# A two-helix minibinder against a family 28 glycosyltransferase

A tyrosine stood out on the last helix of the target, a family 28 glycosyltransferase from Bacillaceae, offering an aromatic face and a hydroxyl among leucines and isoleucines. A 66-residue minibinder lay across this helix and its neighbours. All structures and outcomes here came from prediction, not measurement, and real binding may differ.

Target: MIFVTVGTQRFQFNRLFKELDRLIKSGEISEEVVAQTGYTDYQPEQYQGESMVSPEKMDEFIDKSTLVITHAGTSSIIKCLKQDKKVVVVPRVAKYGEHVDDHQLEIAELFAGQNLIEPVYDIKDLKEKINAVKGKSYSSYKFDNTKLIGSIDDYLTSLSRSL

Starting binder: PNIELLEELIRLRAEFLRKEAELEEMKRNGSKYSPEEIDDAEIEVEVLNVELQRAFRRVKRAEAEN

The two are predicted to dock like this:
């Protein structure tokens, strides 16, 4: 089963769900697909979607999945990685009316740069990325606060010395 | 440096360190908390870590553009 989740932002994400329908209809995706669609107006033809699911149901769907397709919500990505799931990330993009700004592109880049997820920037690449995530090895998700805080403190100290 | 971006970085650093300290205290007193409460707190700290990383990258990016 592939689980799809897009958060609860009051914006459209038709771009993703239309491409999913196309891939299922063509037989390019043969796995069962279960989707949390949020506020998206597009109605899936080839799979079942619910706008909202409980936190308990969310955890259940992630647990039962072989991979997750998610928007670039930080909490959503982290939950998937903590359950050791393969994650394909499709960031919401402001120019498509999917969010107020492009912060999800930054989130996707940050996780992709750490070799934790497969990012989809052009929706036409969705099939390729679904296939890639099945065959690739990813870094273990690690929580490392010391290096980050140290880097920030070094930077702040350098600003004081420059003045 | 962009003052607004720097202020956000400093605010997020303080919030992150506060939440991290709260989490460490919860773990030391683990019998007082359910596994779900500890897991939720871990996720909150991890989300703040990512937000802090983003804030830092924005500050560095703005500096490079000057």

That tyrosine was Tyr155. Below, residues numbered up to 66 belong to the binder and all higher numbers to the target. Each variant was made from the working design, the best so far, and compared with it.

## L6F, R54M, R58S and E63A

On the binder's first helix, Leu6 touched the target's Leu159. On its second, Arg54 and Arg58 formed salt bridges with Glu106, and Glu63 grazed Tyr155. The bottom line was poorer predicted binding, so the starting design stayed. Phe6 added Leu156 and Met54 lay against His103, Glu106, Ile107 and Leu110, but both bridges were gone. Nonpolar contact perhaps could not replace the charge pairing.

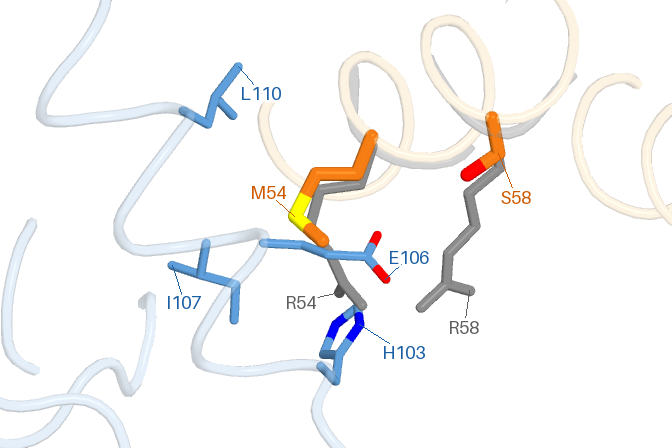
R54M and R58S near His103, Glu106, Ile107 and Leu110, with old side chains gray, new ones orange and target residues blue. The close-ups each come from a single predicted structure, whose polar contacts are dashed; only those that persist from model to model count as bonds in the text.

## R13Q, E20G, D39Q and E63D

Arg13 paired with the target's Asp153 and Glu20 hydrogen-bonded to Asn145, while Asp39 and Glu63 brushed Lys82 and Tyr155. Set against the working design, this variant was a predicted equivalent and was not kept. Gly20 and Gln39 made no lasting contact, but Gln13 hydrogen-bonded to Asp153 and Asp63 to Tyr155. Gains and losses may have cancelled.

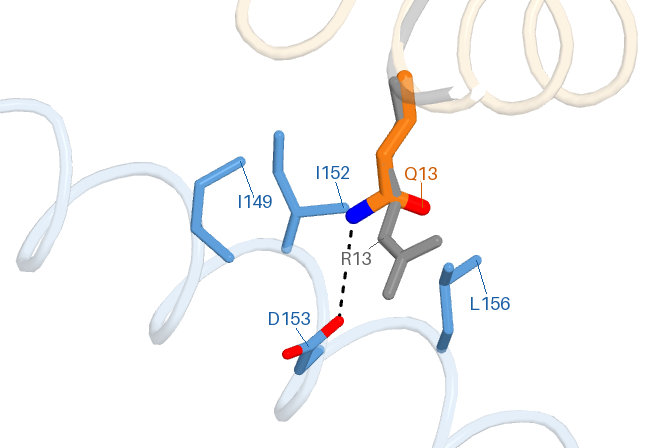
R13Q with the target's Ile149, Ile152, Asp153 and Leu156.

## L6G, E20Q, E46Q and V59Y

Leu6 met Leu159, Glu20 met Asn145, and Val59 met Tyr155. Glu46 rested on Ile78, Tyr141 and Phe143, with a hydrogen bond to Tyr141 and a salt bridge to Lys82. The model indicated probable impairment, and the variant was dropped. Tyr59 reached Leu156 and Leu159, and Gln46 traded the bridge for a bond to Phe143's backbone. Gly6 lost its contact and, as a poor helix former, may have loosened the first helix.

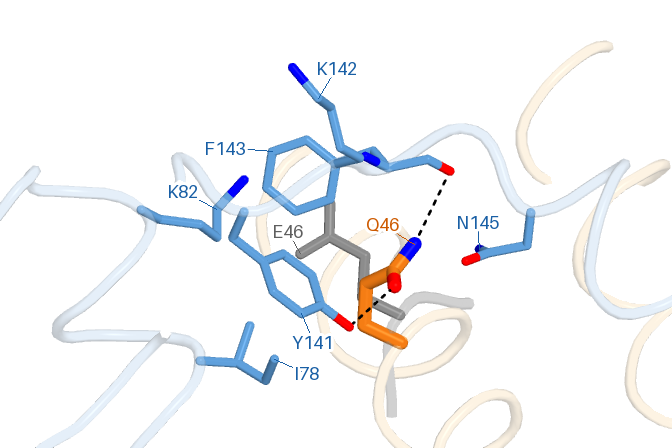
E46Q among the target's Ile78, Lys82, Tyr141 and Phe143.

## L9H, N49E and L52H

Leu9 and Leu52 converged on the target's Ile152, with Leu52 also touching Leu148. Asn49 met Phe143 and hydrogen-bonded to Asn145. Predicted binding came out far poorer, and the working design stood. Glu49 kept both partners and His9 still touched Ile152, but His52 left Leu148 and hardly reached Ile152. Polar rings probably suited this greasy surface badly.

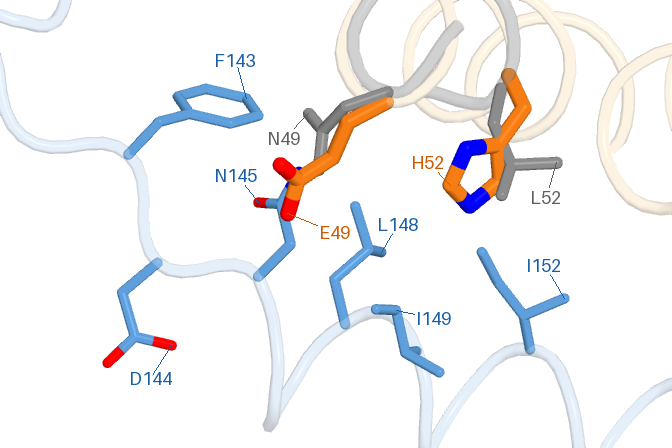
N49E and L52H near the target's Phe143, Asn145, Leu148 and Ile152.

## E42I, E46I, Q53S and R54Q

Glu42 and Glu46 paired with the target's Lys82, and Arg54 with Glu106. Gln53 lay on Leu110 and Leu148 and hydrogen-bonded to Gln114. This variant was computed to bind more weakly than the working design and was discarded. Ile46 preserved the nonpolar contacts, but the salt bridges from all three charged positions vanished, and Ser53 reached only Leu148. The losses may have added up.

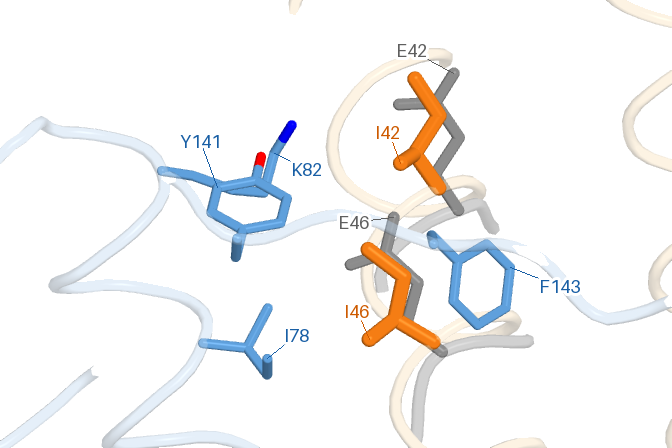
E46I and E42I beside the target's Ile78, Lys82, Tyr141 and Phe143.

## F16I, E46R, Q53P and E63D

Phe16 covered the target's Asn145 and Ile149, Glu46 paired with Lys82, Gln53 spanned Leu110 and Leu148, and Glu63 skimmed Tyr155. The prediction was severe impairment, so nothing was retained. The model could not place the binder reliably, leaving no contacts to interpret. A mid-helix proline and a positive charge near Lys82 were both plausible causes.

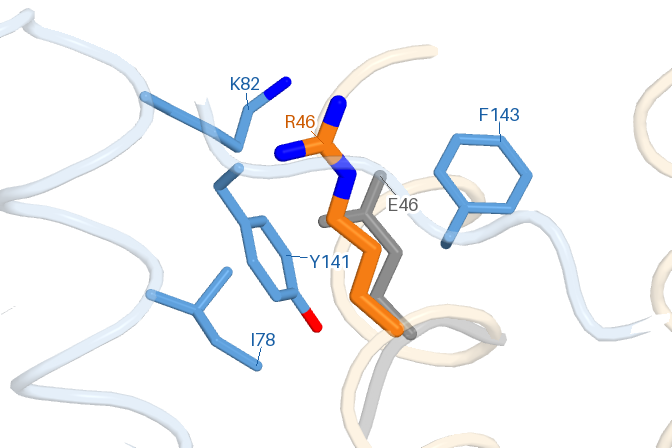
E46R with the target's Ile78, Lys82, Tyr141 and Phe143.

## L6F, V47K and R58F

Leu6 touched the target's Leu159, Val47 sat against Thr74 and Ser75, and Arg58 paired with Glu106. The upshot was much poorer predicted binding, and the variant was rejected. Phe6 kept Leu159, Lys47 held only Thr74, and Phe58 touched Glu106 without any charge to offer. Glu46 also lost its bond to Tyr141. A long, charged lysine may have fitted badly where a compact valine had been.

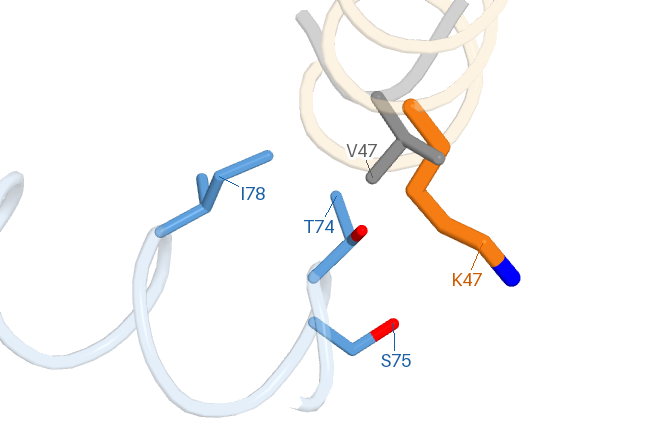
V47K against the target's Thr74, Ser75 and Ile78.

## E44M, Q53H and R58Q

Glu44 had no persistent partner, Gln53 met the target's Leu110, Gln114 and Leu148, and Arg58 paired with Glu106. Beside the working design, the variant was a weaker binder in the model and was set aside. Met44 and Gln58 made no stable contact, His53 kept only Leu148, and Glu46 lost its bridge to Lys82. Removing Arg58 had again accompanied a decline, suggesting that its charge mattered.

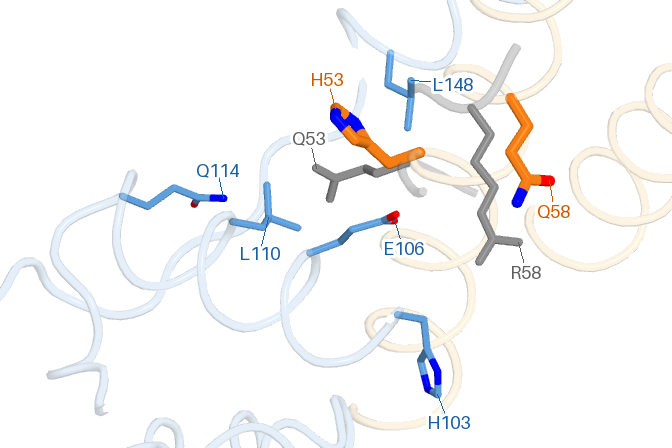
Q53H and R58Q near the target's Glu106, Leu110, Gln114 and Leu148.

## F16N, V50N, F56M and K60F

Phe16 lay on the target's Asn145 and Ile149, Val50 on Thr74 and Phe111, Phe56 on Ser151, Ile152 and Tyr155, and Lys60 on Tyr155. Heavy impairment was predicted, and the working design remained. No trustworthy arrangement emerged. Asparagines at two hydrophobic contacts may have carried too high a cost for shedding water.

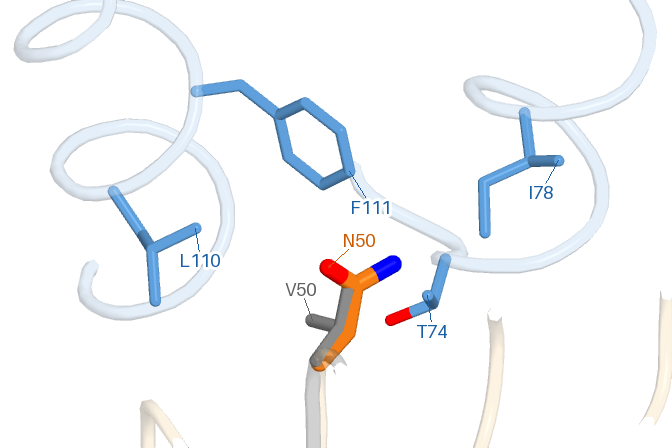
V50N, laid onto the earlier design's pose, with the target's Thr74, Ile78, Leu110 and Phe111.

## L6R, E20L, E42I and K60Y

Leu6 touched the target's Leu159 and Lys60 touched Tyr155, while Glu20 bonded to Asn145 and Glu42 to Lys82. On balance, predicted binding was unaffected, and the variant was not adopted. Leu20, Ile42 and Tyr60 made little or no contact. Arg6 kept Leu159 and hydrogen-bonded to Tyr155, and Arg57 gained a bridge to Glu109. The lost contacts were apparently dispensable or compensated.

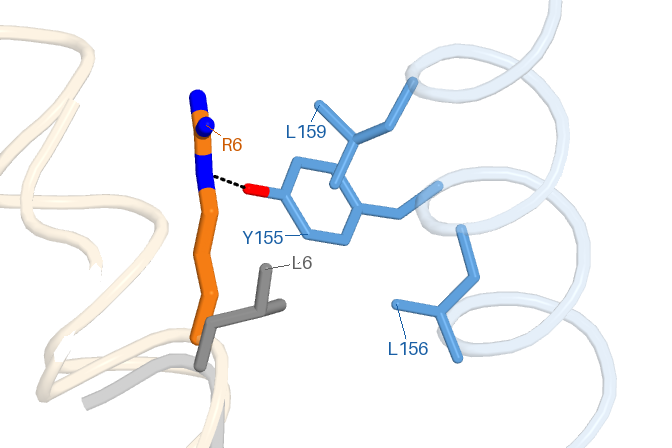
L6R beside the target's Tyr155, Leu156 and Leu159.

## E42G, I43W and Q53M

Glu42 paired with the target's Lys82, Ile43 rested on Lys79 and Lys82, and Gln53 met Leu110, Gln114 and Leu148. The variant was modelled as roughly equal to the working design, which stayed. Gly42 lost contact, Trp43 spread over Ser75, Ile78 and Lys79, and Met53 held both leucines. Covering those leucines seemed to matter more than bonding to Gln114.

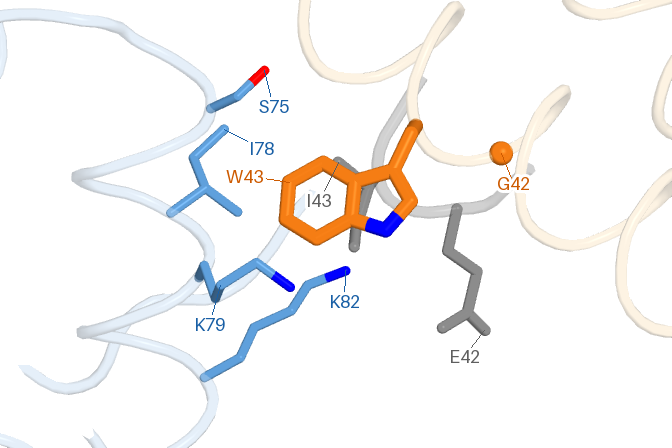
I43W and E42G with the target's Ser75, Ile78, Lys79 and Lys82.

## L9D, L52F and F56Y

Leu9, Leu52 and Phe56 surrounded the target's Ile152. The model pointed to a large impairment, and the variant was abandoned. All three replacements lost Ile152: Asp9 and Tyr56 lay on Tyr155, and Phe52 kept only Leu148. The bridge from Arg13 to Asp153 also broke. Added charge and bulk probably disrupted a closely fitted hydrophobic cluster.

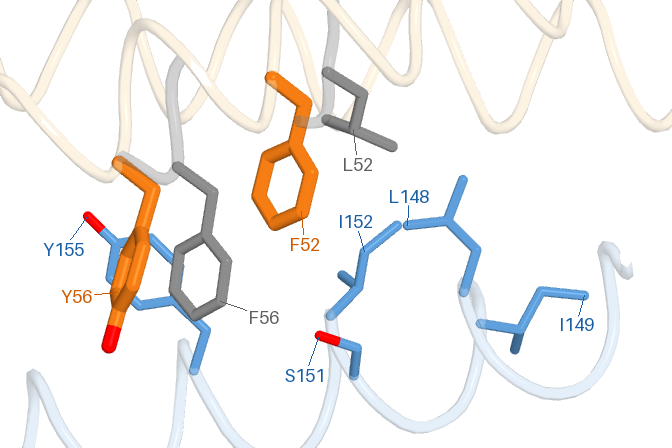
L52F and F56Y near the target's Leu148, Ser151, Ile152 and Tyr155.

## E42K, E46T and R61K

Both glutamates paired with the target's Lys82, and Arg61 grazed Glu106. The net result was unchanged predicted binding, and the working design was retained. Lys42 scarcely reached Lys82 and Lys61 had no regular partner, while Thr46 still met Ile78, Tyr141 and Phe143. The Lys82 bridges thus looked optional, making them a less likely explanation for earlier declines.

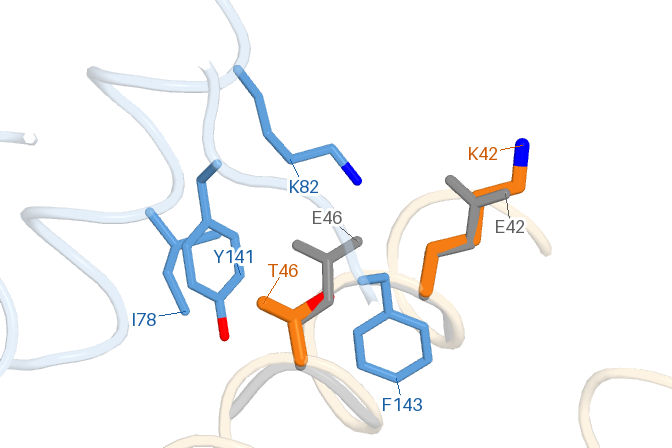
E46T and E42K among the target's Ile78, Lys82, Tyr141 and Phe143.

## L6V, R13K and E63D

Leu6 touched the target's Leu159, Arg13 paired with Asp153, and Glu63 brushed Tyr155. This variant was a stronger predicted binder than the working design and replaced it. Val6 kept Leu159, which Pro1 now also reached. Lys13 preserved the bridge and added Ile149, while Asp63 rested on Tyr155 and hydrogen-bonded to it. Shorter side chains may have fitted more closely, though E63D had already appeared in a neutral variant and could not take the credit alone.

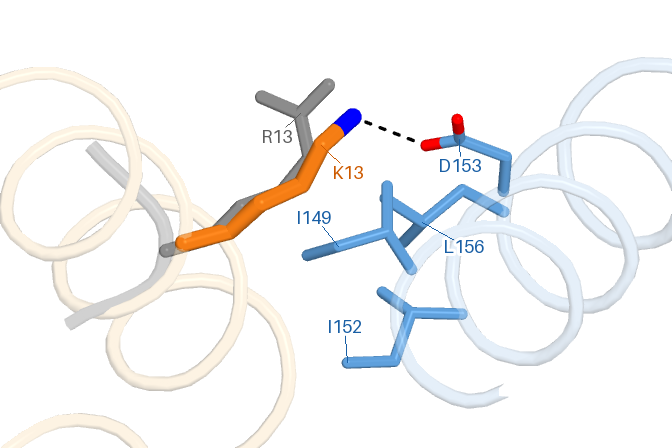
R13K with the target's Ile149, Ile152, Asp153 and Leu156.

## P1F, I43L, N49G and Q53H

Pro1, at the binder's tip, touched the target's Leu159, and Ile43 lay on Lys79 and Lys82. Asn49 met Phe143 and Asn145, and Gln53 met Leu110, Gln114 and Leu148. The model indicated probable improvement, and this became the working design. Phe1 extended to Leu163, Leu43 took up Ile78 and Lys79, and Gly49 made only glancing contact. His53 held both leucines this time, and Phe56 gained Leu148. Wider hydrophobic coverage plausibly outweighed the lost hydrogen bonds.

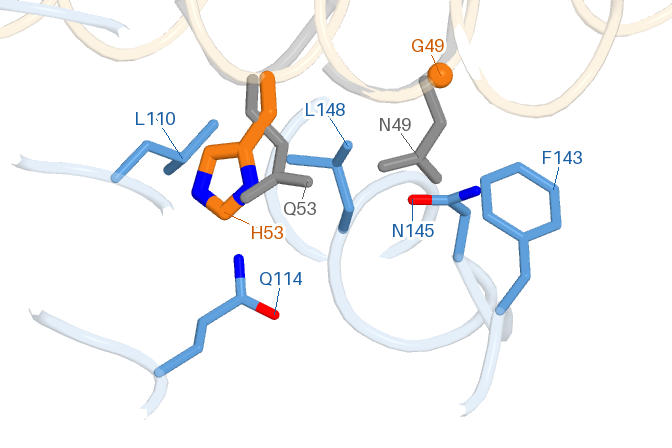
Q53H and N49G near the target's Leu110, Gln114, Phe143, Asn145 and Leu148.

## E46M, G49H, L52I and F56L

Glu46 met the target's Ile78, Lys82, Tyr141 and Phe143, with Gly49 skimming Phe143 nearby. Leu52 and Phe56 shared Leu148 and Ile152. The bottom line was far poorer predicted binding, so the working design stood. Ile52 kept its partners and His49 hydrogen-bonded to Tyr141, but Met46 lost Tyr141 and the salt bridge. Leu56 lost Leu148 and Ile152, so shrinking that side chain may have left a gap.

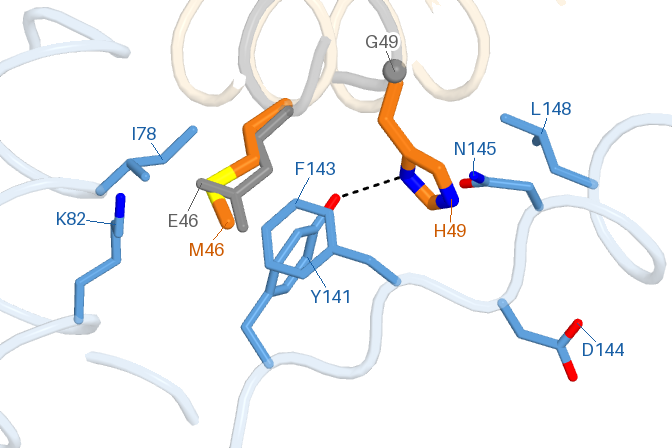
E46M and G49H among the target's Ile78, Lys82, Tyr141, Phe143 and Asn145.

## What the target wanted

The best design carried P1F, L6V, R13K, I43L, N49G, Q53H and E63D. It had a confidently modelled interface and far better predicted binding than the start.

Final binder: FNIELVEELIRLKAEFLRKEAELEEMKRNGSKYSPEEIDDAELEVEVLGVELHRAFRRVKRADAEN

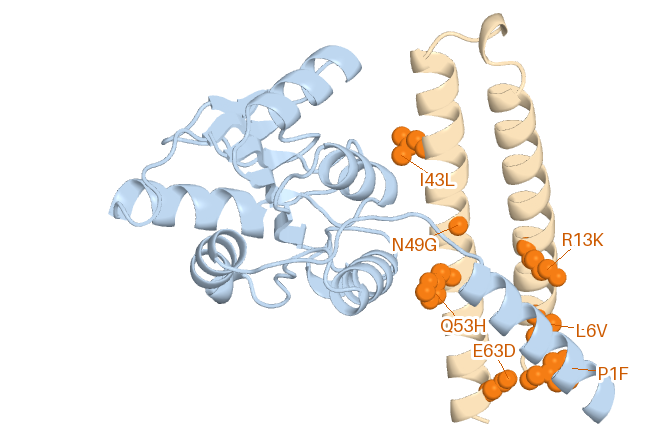
The final complex, with the target pale blue, the binder pale orange and side chains that differ from the start as orange spheres.

Because substitutions always came in groups, the preferences at single positions remained inferences. The predictions favored a hydrophobic core of binder Leu9, Leu52 and Phe56 around the target's Ile152, with Phe16 on Ile149 and compact valines at 47 and 50 near Thr74. Every variant that altered one of these fared far worse in the model.

Around that core, they favored arginines at binder positions 54 and 58 facing Glu106, lysine at 13 facing Asp153, and aspartate at 63 beside Tyr155. Nonpolar groups at 1 and 6 suited Leu159, and position 53 suited a side chain able to span Leu110 and Leu148. Positions 20, 42 and 43 were permissive, and 46 accepted threonine as well as glutamate.

The predictions argued against polar or reshaped side chains in the core, proline within the second helix, and giving up the charge pairs with Glu106.